Researcher: The starting nanobody is: QVQLVESGGGLVQAGGSLRLSCTASGRTSDIRHMAWFRQAPGKEREFLATVNLEKGTAYYMDSVKGRFTISRDKGKNTVYLQMDSLKPEDTAVYYCTAIDVGPDFSYYWGQGTQVTVSS

Its target, a DUF3791 domain-containing protein from Bacteroidales, is: MTREHVEYITAVIGTLSLMLGVSSSCIYNRINAAGIIDGYLVKCYDVLHTFSLEYVAQDIIDIMKRKGLEIC

Co-folded model of the target and the binder:
């Protein structure tokens, strides 16, 4: 995992924490268990990092809902 | 799996217009985003525009905002890139991409279609 990927993941998680009012560690654990860290944010970095952080954060909320999963 | 096929590329004079199409086939029910990239000779691949297939929300890079329009056909998993006011610097291979958010997140690329803008 590159430095750019780590920074991006951290920024996305921080944005989710601000939007949802929950801890970053809880968000990380839940979205990682859903495969979003490696399977989405890293794998699709080329497209996703061009979007705003708020867009990607909302997108993750919508994906989790689609999968029947809750973020904290 | 998903296959992406681009079409609509060609030669056009500066100031002209082209409309690119990209059709997704195969297991397409979990495709969430489709996007257009381009790559000119000797340059890195450049993101241009994307559309969320569920919400219809579109994003554009400043370099093409106001000149290019991305749109979709909900019923066919087809996206379009309407390119107006074309300039020689828009000459590139244009690629369609798709992000699938099914059980195994997947990221698909088309083979590309050449766009050449002559002065």
């Amino acid at each position: 995992m590159t430095r750019e990927h780590v920074e991006y993941i951290t920024a996305v998680i921080g944005t989710l924490s601000l939007m949802l009012g929950v801890s970053s560690s809880c968000i990380y654990n839940r979205i990682n268990a859903a495969g979003i860290i490696d399977g989405y944010l890293v794998k699709c970095y080329d497209v996703l990092h061009t979007f705003s952080l708020e867009y990607v954060a909302q997108d993750i909320i919508d994906i989790m809902k689609r999968k029947g999963l809750e973020i904290c | 799996q998903v296959q992406l096929v681009e079409s609509g590329g060609g030669l056009v004079q500066a100031g002209g217009s082209l409309r690119l199409s990209c059709t997704a086939s195969g297991r397409t029910s979990d495709i969430r985003h489709m996007a257009w990239f381009r790559q000119a000779p000797g340059k890195e691949r450049e993101f241009l525009a994307t559309v969320n297939l569920e919400k219809g929300t579109a994003y554009y890079m400043d370099s093409v905002k106001g000149r290019f329009t991305i749109s979709r056909d909900k019923g066919k998993n087809t996206v379009y890139l309407q390119m107006d006011s074309l300039k020689p610097e828009d000459t590139a291979v244009y690629y369609c991409t798709a992000i699938d958010v099914g059980p195994d997140f997947s990221y698909y690329w088309g083979q590309g279609t050449q766009v050449t803008v002559s002065s």

Numbering runs sequentially along each chain, without an antibody scheme. How does the nanobody sit?

Modeller: Every structure and outcome here is computed, not measured. The binder lies against a mostly helical surface. Its CDR3 covers target Y40, C44, V47 and I63, CDR1 reaches target D59, D62 and R66, and CDR2 meets target F51, Y55 and D62. Framework F37 and F47 rest on target V47 and T50, respectively.

Researcher: Take T50→W in CDR2 with T97→Y, V101→M and G102→Q in CDR3. Binder T50 rests on target F51, and T97 has no steady partner. V101 lies against target Y40 and I63, and both it and G102 form backbone hydrogen bonds to target K67. What happens?

Modeller: Predicted affinity decreases sharply, and no reliable pose emerges. Every replacement is larger, so crowding is plausible, but no single substitution can be blamed.

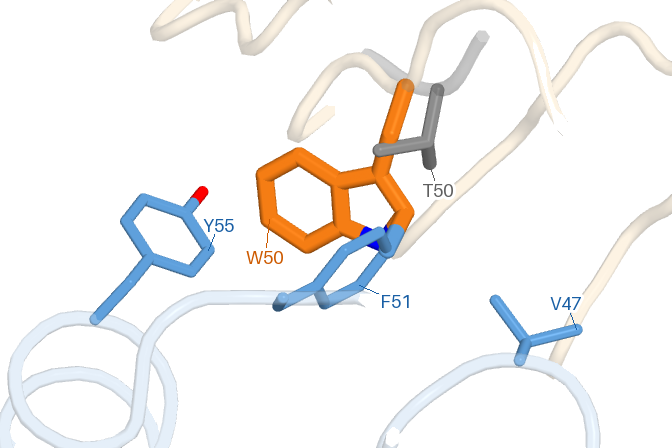
T50→W near target V47, F51 and Y55, with the old side chain gray, the new one orange and target residues blue. Each close-up shows one of several predicted models, with close polar atoms joined by dashes; the discussion ignores those that don't recur across predictions.

Researcher: What about N52→Q and Y107→F? In CDR2, N52 hydrogen-bonds to target Y55, while CDR3's Y107 leans on target C44.

Modeller: Predicted affinity is essentially unchanged, so the starting design remains the baseline, our best so far. Q52 packs against target Y55, and F107 against target V47. The tyrosine's hydroxyl appears dispensable.

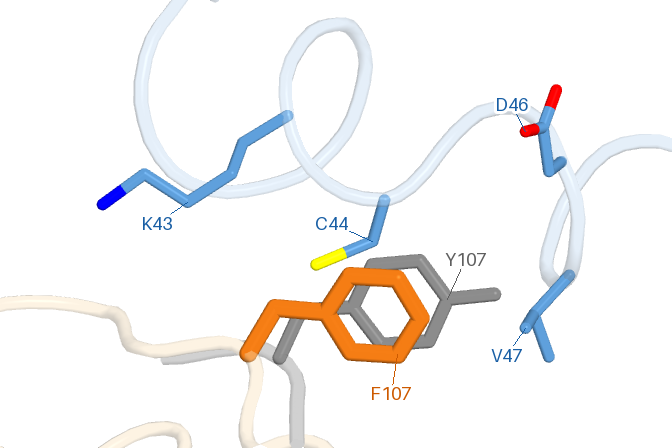
Y107→F beside target C44 and V47.

Researcher: Consider A35→R and F105→I. A35 in CDR1 grazes target V47. F105 in CDR3 covers target G39, Y40, I63 and K67, with a backbone hydrogen bond to K43.

Modeller: There is a large decrease in predicted affinity, with no dependable pose. A long, charged arginine may fit badly beside target V47, though the lost ring could also matter.

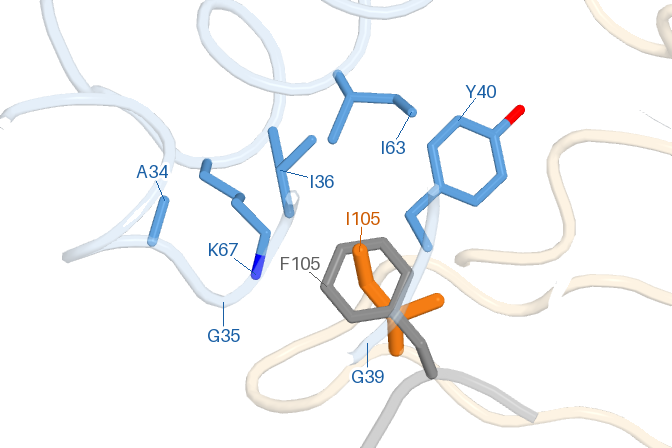
F105→I near target G39, Y40, I63 and K67.

Researcher: And R32→N with H33→L in CDR1? R32 forms salt bridges with target D59 and D62 and touches I63. H33 hydrogen-bonds to target Y40 and D59 and rests on F51.

Modeller: Predicted affinity holds about level, and the baseline stays. N32 hydrogen-bonds to target Y40, while L33 only brushes target Y40, V47 and L48. The original polar contacts seem replaceable in this pose.

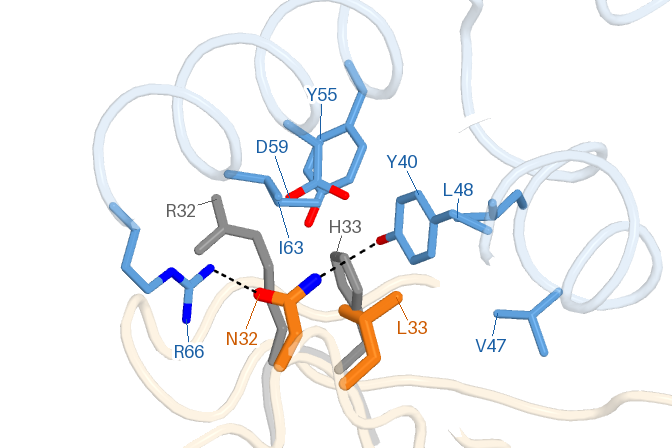
R32→N and H33→L among target Y40, V47, L48 and D59.

Researcher: Suppose F105→L accompanies Y107→F, altering the rings over target Y40 and C44.

Modeller: Predicted affinity decreases steeply, and the binder cannot be placed with confidence. Since F107 is tolerated in the earlier pair, leucine at 105 is the likelier cause, perhaps covering that surface poorly.

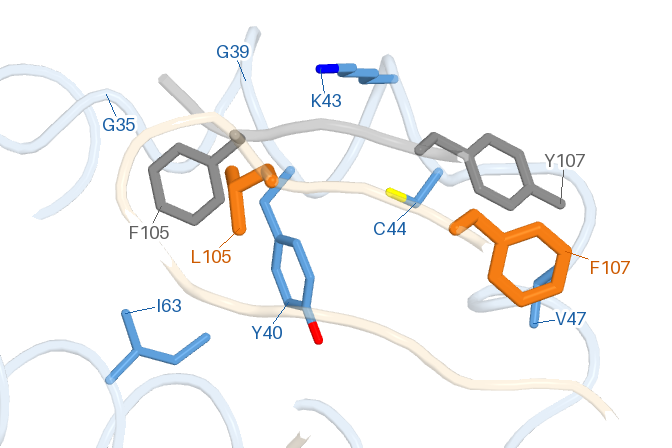
F105→L and Y107→F near target G39, Y40, C44 and V47.

Researcher: How about A58→T and Y107→L? A58 in CDR2 has no lasting contact, and Y107 sits on target C44.

Modeller: Predicted affinity increases greatly, making this the baseline. L107 spans target C44 and V47, while T58 just grazes target Y55. Binder H33 gains a hydrogen bond to target Y55, although N52 loses one, as do V101 and G102 with target K67. Leucine may fit the small hydrophobic patch better than a ring, but its effect isn't isolated.

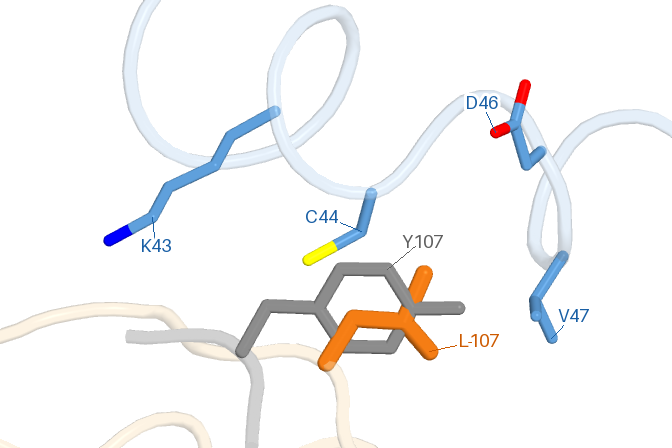
Y107→L beside target C44 and V47.

Researcher: From there, what of N52→R and F105→I? N52 has a backbone hydrogen bond to target Y55. F105 covers target I36, G39 and Y40 and hydrogen-bonds to K43.

Modeller: The decrease in predicted affinity is large. R52 adds a salt bridge to target D59 and packs against Y55 and Q58. I105 keeps its hydrogen bond but packs only on target Y40. That lost coverage may outweigh the new charge pair.

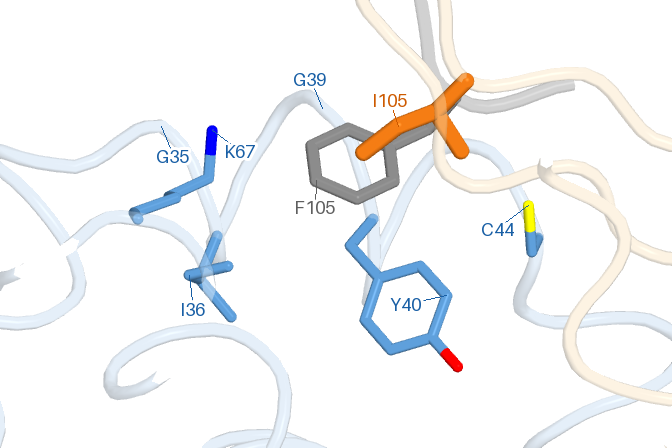
F105→I near target I36, G39 and Y40.

Researcher: And if F105→I comes with H33→T? H33 hydrogen-bonds to target Y40, Y55 and D59.

Modeller: Predicted affinity decreases markedly. T33 touches target F51 but makes none of those bonds, probably being too short. I105 retains target G39 and Y40, while binder I99 leaves target V47. Either substitution could contribute.

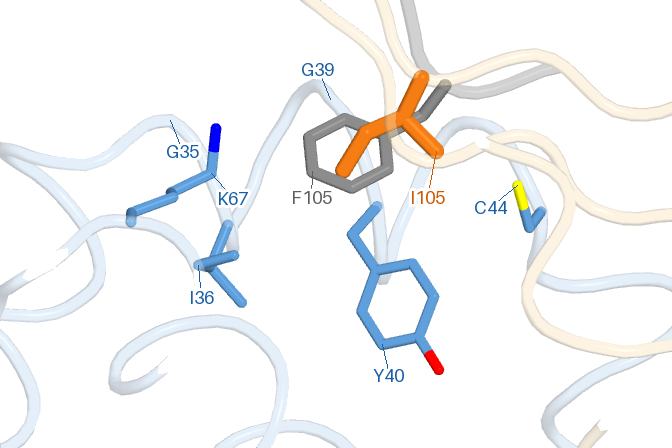
F105→I alongside target G39, Y40 and C44.

Researcher: What do E54→D and K55→R do in CDR2? E54 forms a salt bridge with target R66, and K55 with target D62.

Modeller: Predicted affinity increases, and both carry forward. D54 has no steady contact, but R55 keeps the bridge and also lies against target Q58. Binder T50 and V51 gain hydrogen bonds to target Y55, while R32 leaves target D59 and I63. Arginine's broader tip may help seat CDR2.

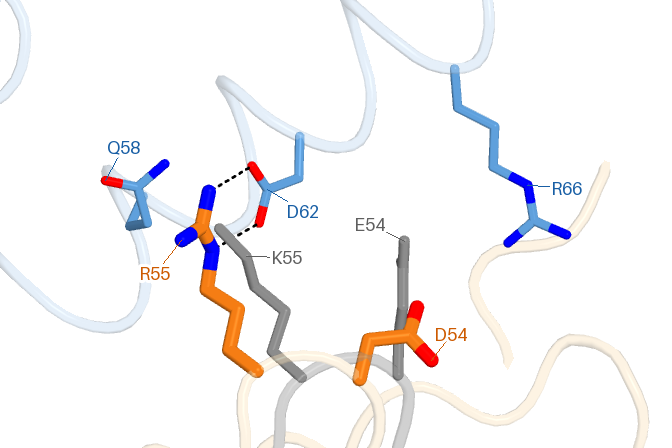
K55→R and E54→D near target Q58, D62 and R66.

Researcher: Take D30→L and Y59→F. D30 in CDR1 currently has no stable partner, and CDR2's Y59 rests on target F51 and S52.

Modeller: That decreases predicted affinity. L30 finds no partner either, and F59 keeps the same neighbours, so the contacts don't explain the loss.

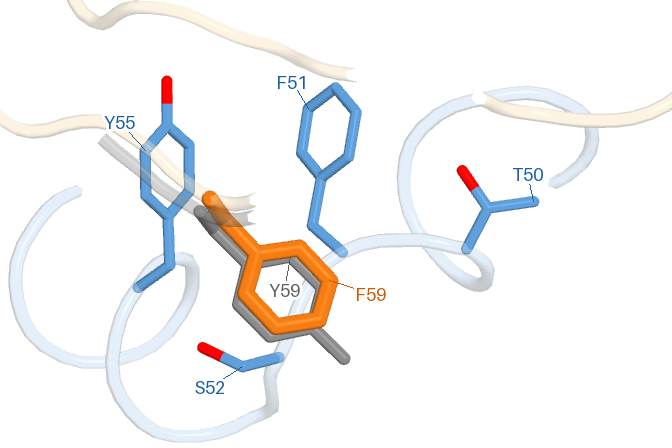
Y59→F beside target F51 and S52.

Researcher: What about R55→Y and Y59→V? R55 pairs with target D62 and touches Q58, and Y59 covers target F51 and S52.

Modeller: Predicted affinity decreases a great deal. The binder's new Y55 packs against the target's Y55 and hydrogen-bonds to target D62, without the charge pairing. V59 shifts to target T50 and F51. Binder H33 loses its bond to target Y55, though R32 regains salt bridges. Losing both a charge and a broad ring may unsettle CDR2.

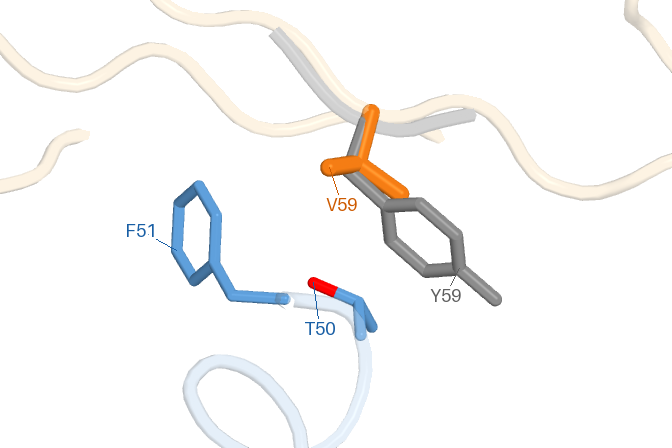
Y59→V near target T50 and F51, with the old binder laid onto the new pose.

Researcher: Consider R32→F, H33→E, T57→S and F105→I. R32 now sits near the like-charged target R66, and H33 hydrogen-bonds to target Y55 and D59. T57 in CDR2 skims target Y55. F105 covers target G39, Y40 and I63.

Modeller: Together they increase predicted affinity and become the baseline. F32 spreads over target Y40, D59, D62, I63 and R66. E33 packs on target F51 and hydrogen-bonds to Y55, despite the nearby negative D59. S57 makes a backbone hydrogen bond to target Y55, and I105 keeps target G39 and Y40. Possibly F32 relieves repulsion and supplies packing that I105 gives up, which would explain why isoleucine is tolerated here. No substitution can be credited alone.

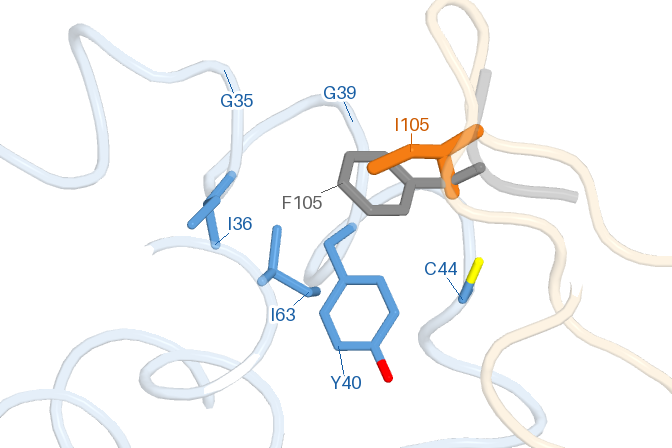
F105→I near target G39, Y40 and I63.

Researcher: And I31→L with S106→D? I31 in CDR1 lightly touches target R66, as S106 in CDR3 does target K43.

Modeller: Predicted affinity increases, so the baseline takes both. D106 forms a salt bridge with target K43. Binder L31, D30 and V101 make backbone hydrogen bonds to target R66, though D30 loses a salt bridge there, and I105 reaches target I63. Charge pairing and a better seated CDR1 may both help.

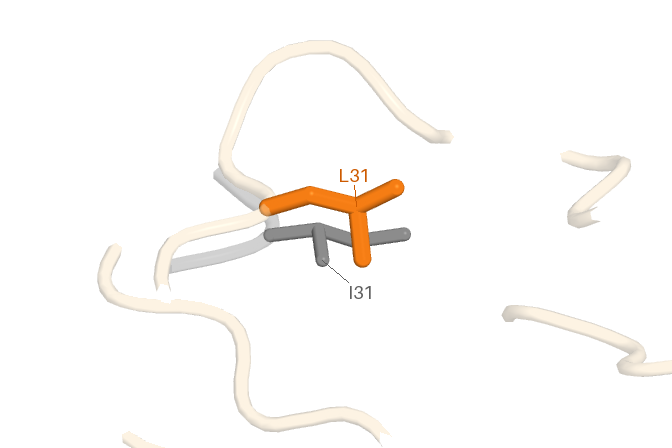
I31→L, with no target residue close enough to be drawn.

Researcher: Suppose L31→I comes with E33→T. L31's backbone bonds to target R66, and E33 engages target F51 and Y55.

Modeller: Predicted affinity decreases. I31 keeps the backbone bond, but T33 has no steady contact, and I105 leaves target I63. Threonine again seems too short to bond with target Y55, although reverting position 31 may also cost something.

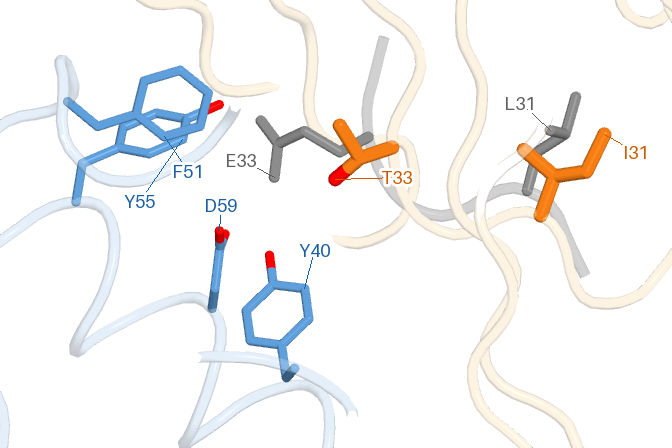
E33→T and L31→I, with target F51, Y55 and D59.

Researcher: How do V101→Y and P103→D fare in CDR3? V101 lies on target I63 and R66, bonding to R66 through the backbone. P103 brushes target K67.

Modeller: They bring a large decrease in predicted affinity. Y101 touches target I63, R66 and K67 but lacks the backbone bond, and D103 finds no partner. Binder D30, L31 and F32 also lose their hold on target R66. The bulky ring may displace that arginine, or removing proline may loosen the loop.

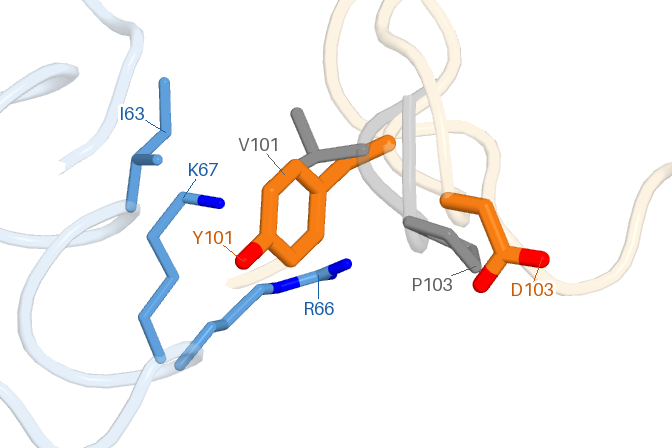
V101→Y and P103→D near target I63, R66 and K67.

Researcher: What of F32→M and T97→N? F32 covers target D59, D62, I63 and R66, and T97 grazes target V47.

Modeller: Predicted affinity decreases. M32 no longer reaches target D62, while N97 still only grazes V47. Binder V101 loses its bond to target R66, and I99 leaves target C44. A flexible methionine may brace this surface less well than a flat ring.

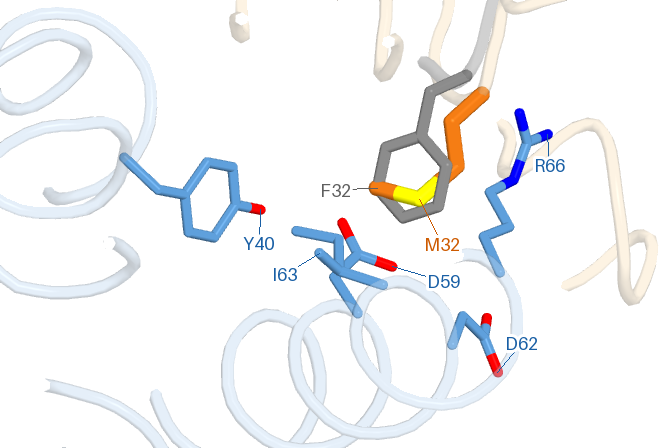
F32→M among target D59, D62, I63 and R66.

Researcher: Take T50→L, N52→L, D54→E and L107→A. Binder T50 rests on target F51 and Y55, and N52 hydrogen-bonds to target Y55 and D59. D54 now pairs with target R66, and L107 covers target C44 and V47.

Modeller: Predicted affinity decreases heavily, leaving no trustworthy pose. Leucine cannot make side-chain hydrogen bonds at 52, and alanine offers little packing at 107, but the causes can't be separated.

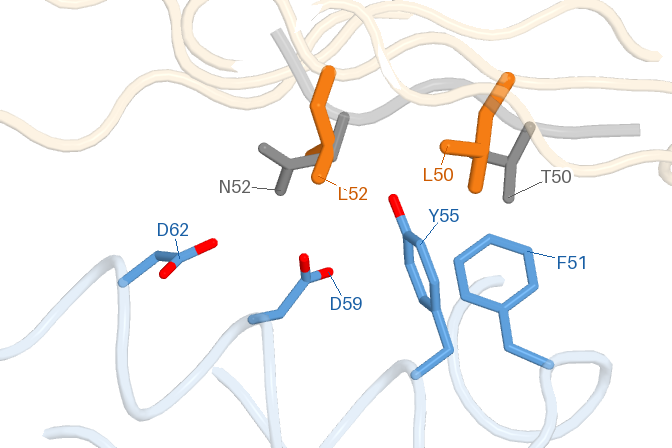
N52→L and T50→L near target F51, Y55 and D59.

Researcher: And S57→G with T58→E? S57's backbone bonds to target Y55, which T58 only skims.

Modeller: Predicted affinity stays about the same, and the baseline stands. G57 keeps the bond and E58 remains peripheral, suggesting that neither side chain matters much, though I105 slips off target G39.

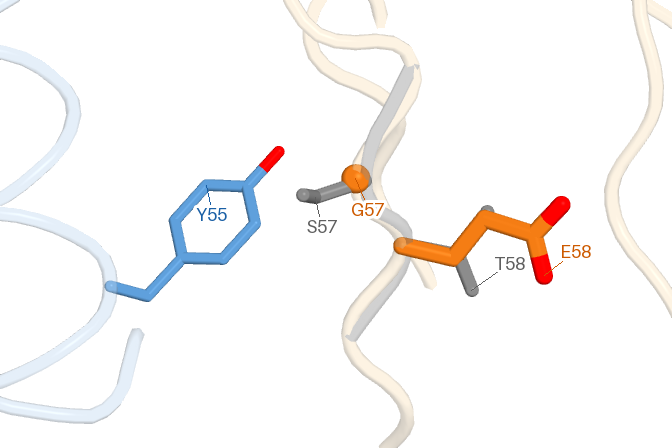
S57→G and T58→E beside target Y55.

Researcher: Which design is best overall?

Modeller: The baseline reached with I31→L and S106→D. It also carries R32→F, H33→E, E54→D, K55→R, T57→S, A58→T, F105→I and Y107→L. Its interface is confidently modelled, and its predicted affinity is far above the start's. The sequence is: QVQLVESGGGLVQAGGSLRLSCTASGRTSDLFEMAWFRQAPGKEREFLATVNLDRGSTYYMDSVKGRFTISRDKGKNTVYLQMDSLKPEDTAVYYCTAIDVGPDIDLYWGQGTQVTVSS

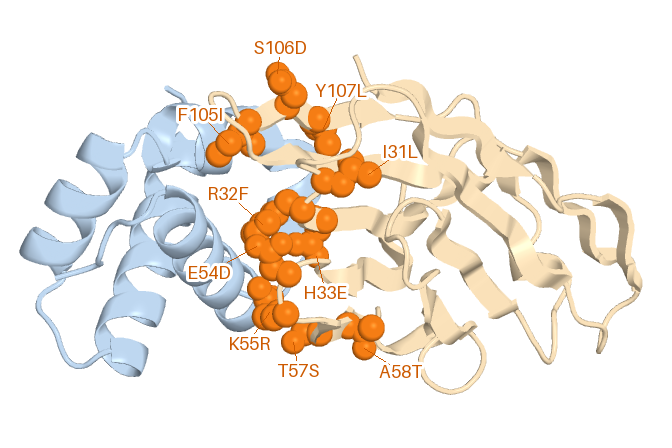
The final complex, with the target pale blue, the binder pale orange and side chains that differ from the start as orange spheres.

Researcher: So what does this target want from a binder?

Modeller: The predictions favor hydrophobic CDR3 side chains, with I99, I105 and L107 covering the patch around target Y40, C44 and V47, and a compact V101 beside target I63 and R66. They favor a ring at binder 32 over target I63, and backbone hydrogen bonds to target R66. Around target F51 and Y55, they favor a small T50, a polar N52, the ring of Y59, and a residue at 33 long enough to hydrogen-bond. Complementary charges suit the edges: binder R55 with target D59 and D62, D54 with target R66, and D106 with target K43.

Designs fare worse in the predictions with extra bulk at binder 50 or 101, threonine at 33, or a smaller residue at 105 without accompanying changes such as F32. Those substitutions all come in combinations, so these cautions remain inferences.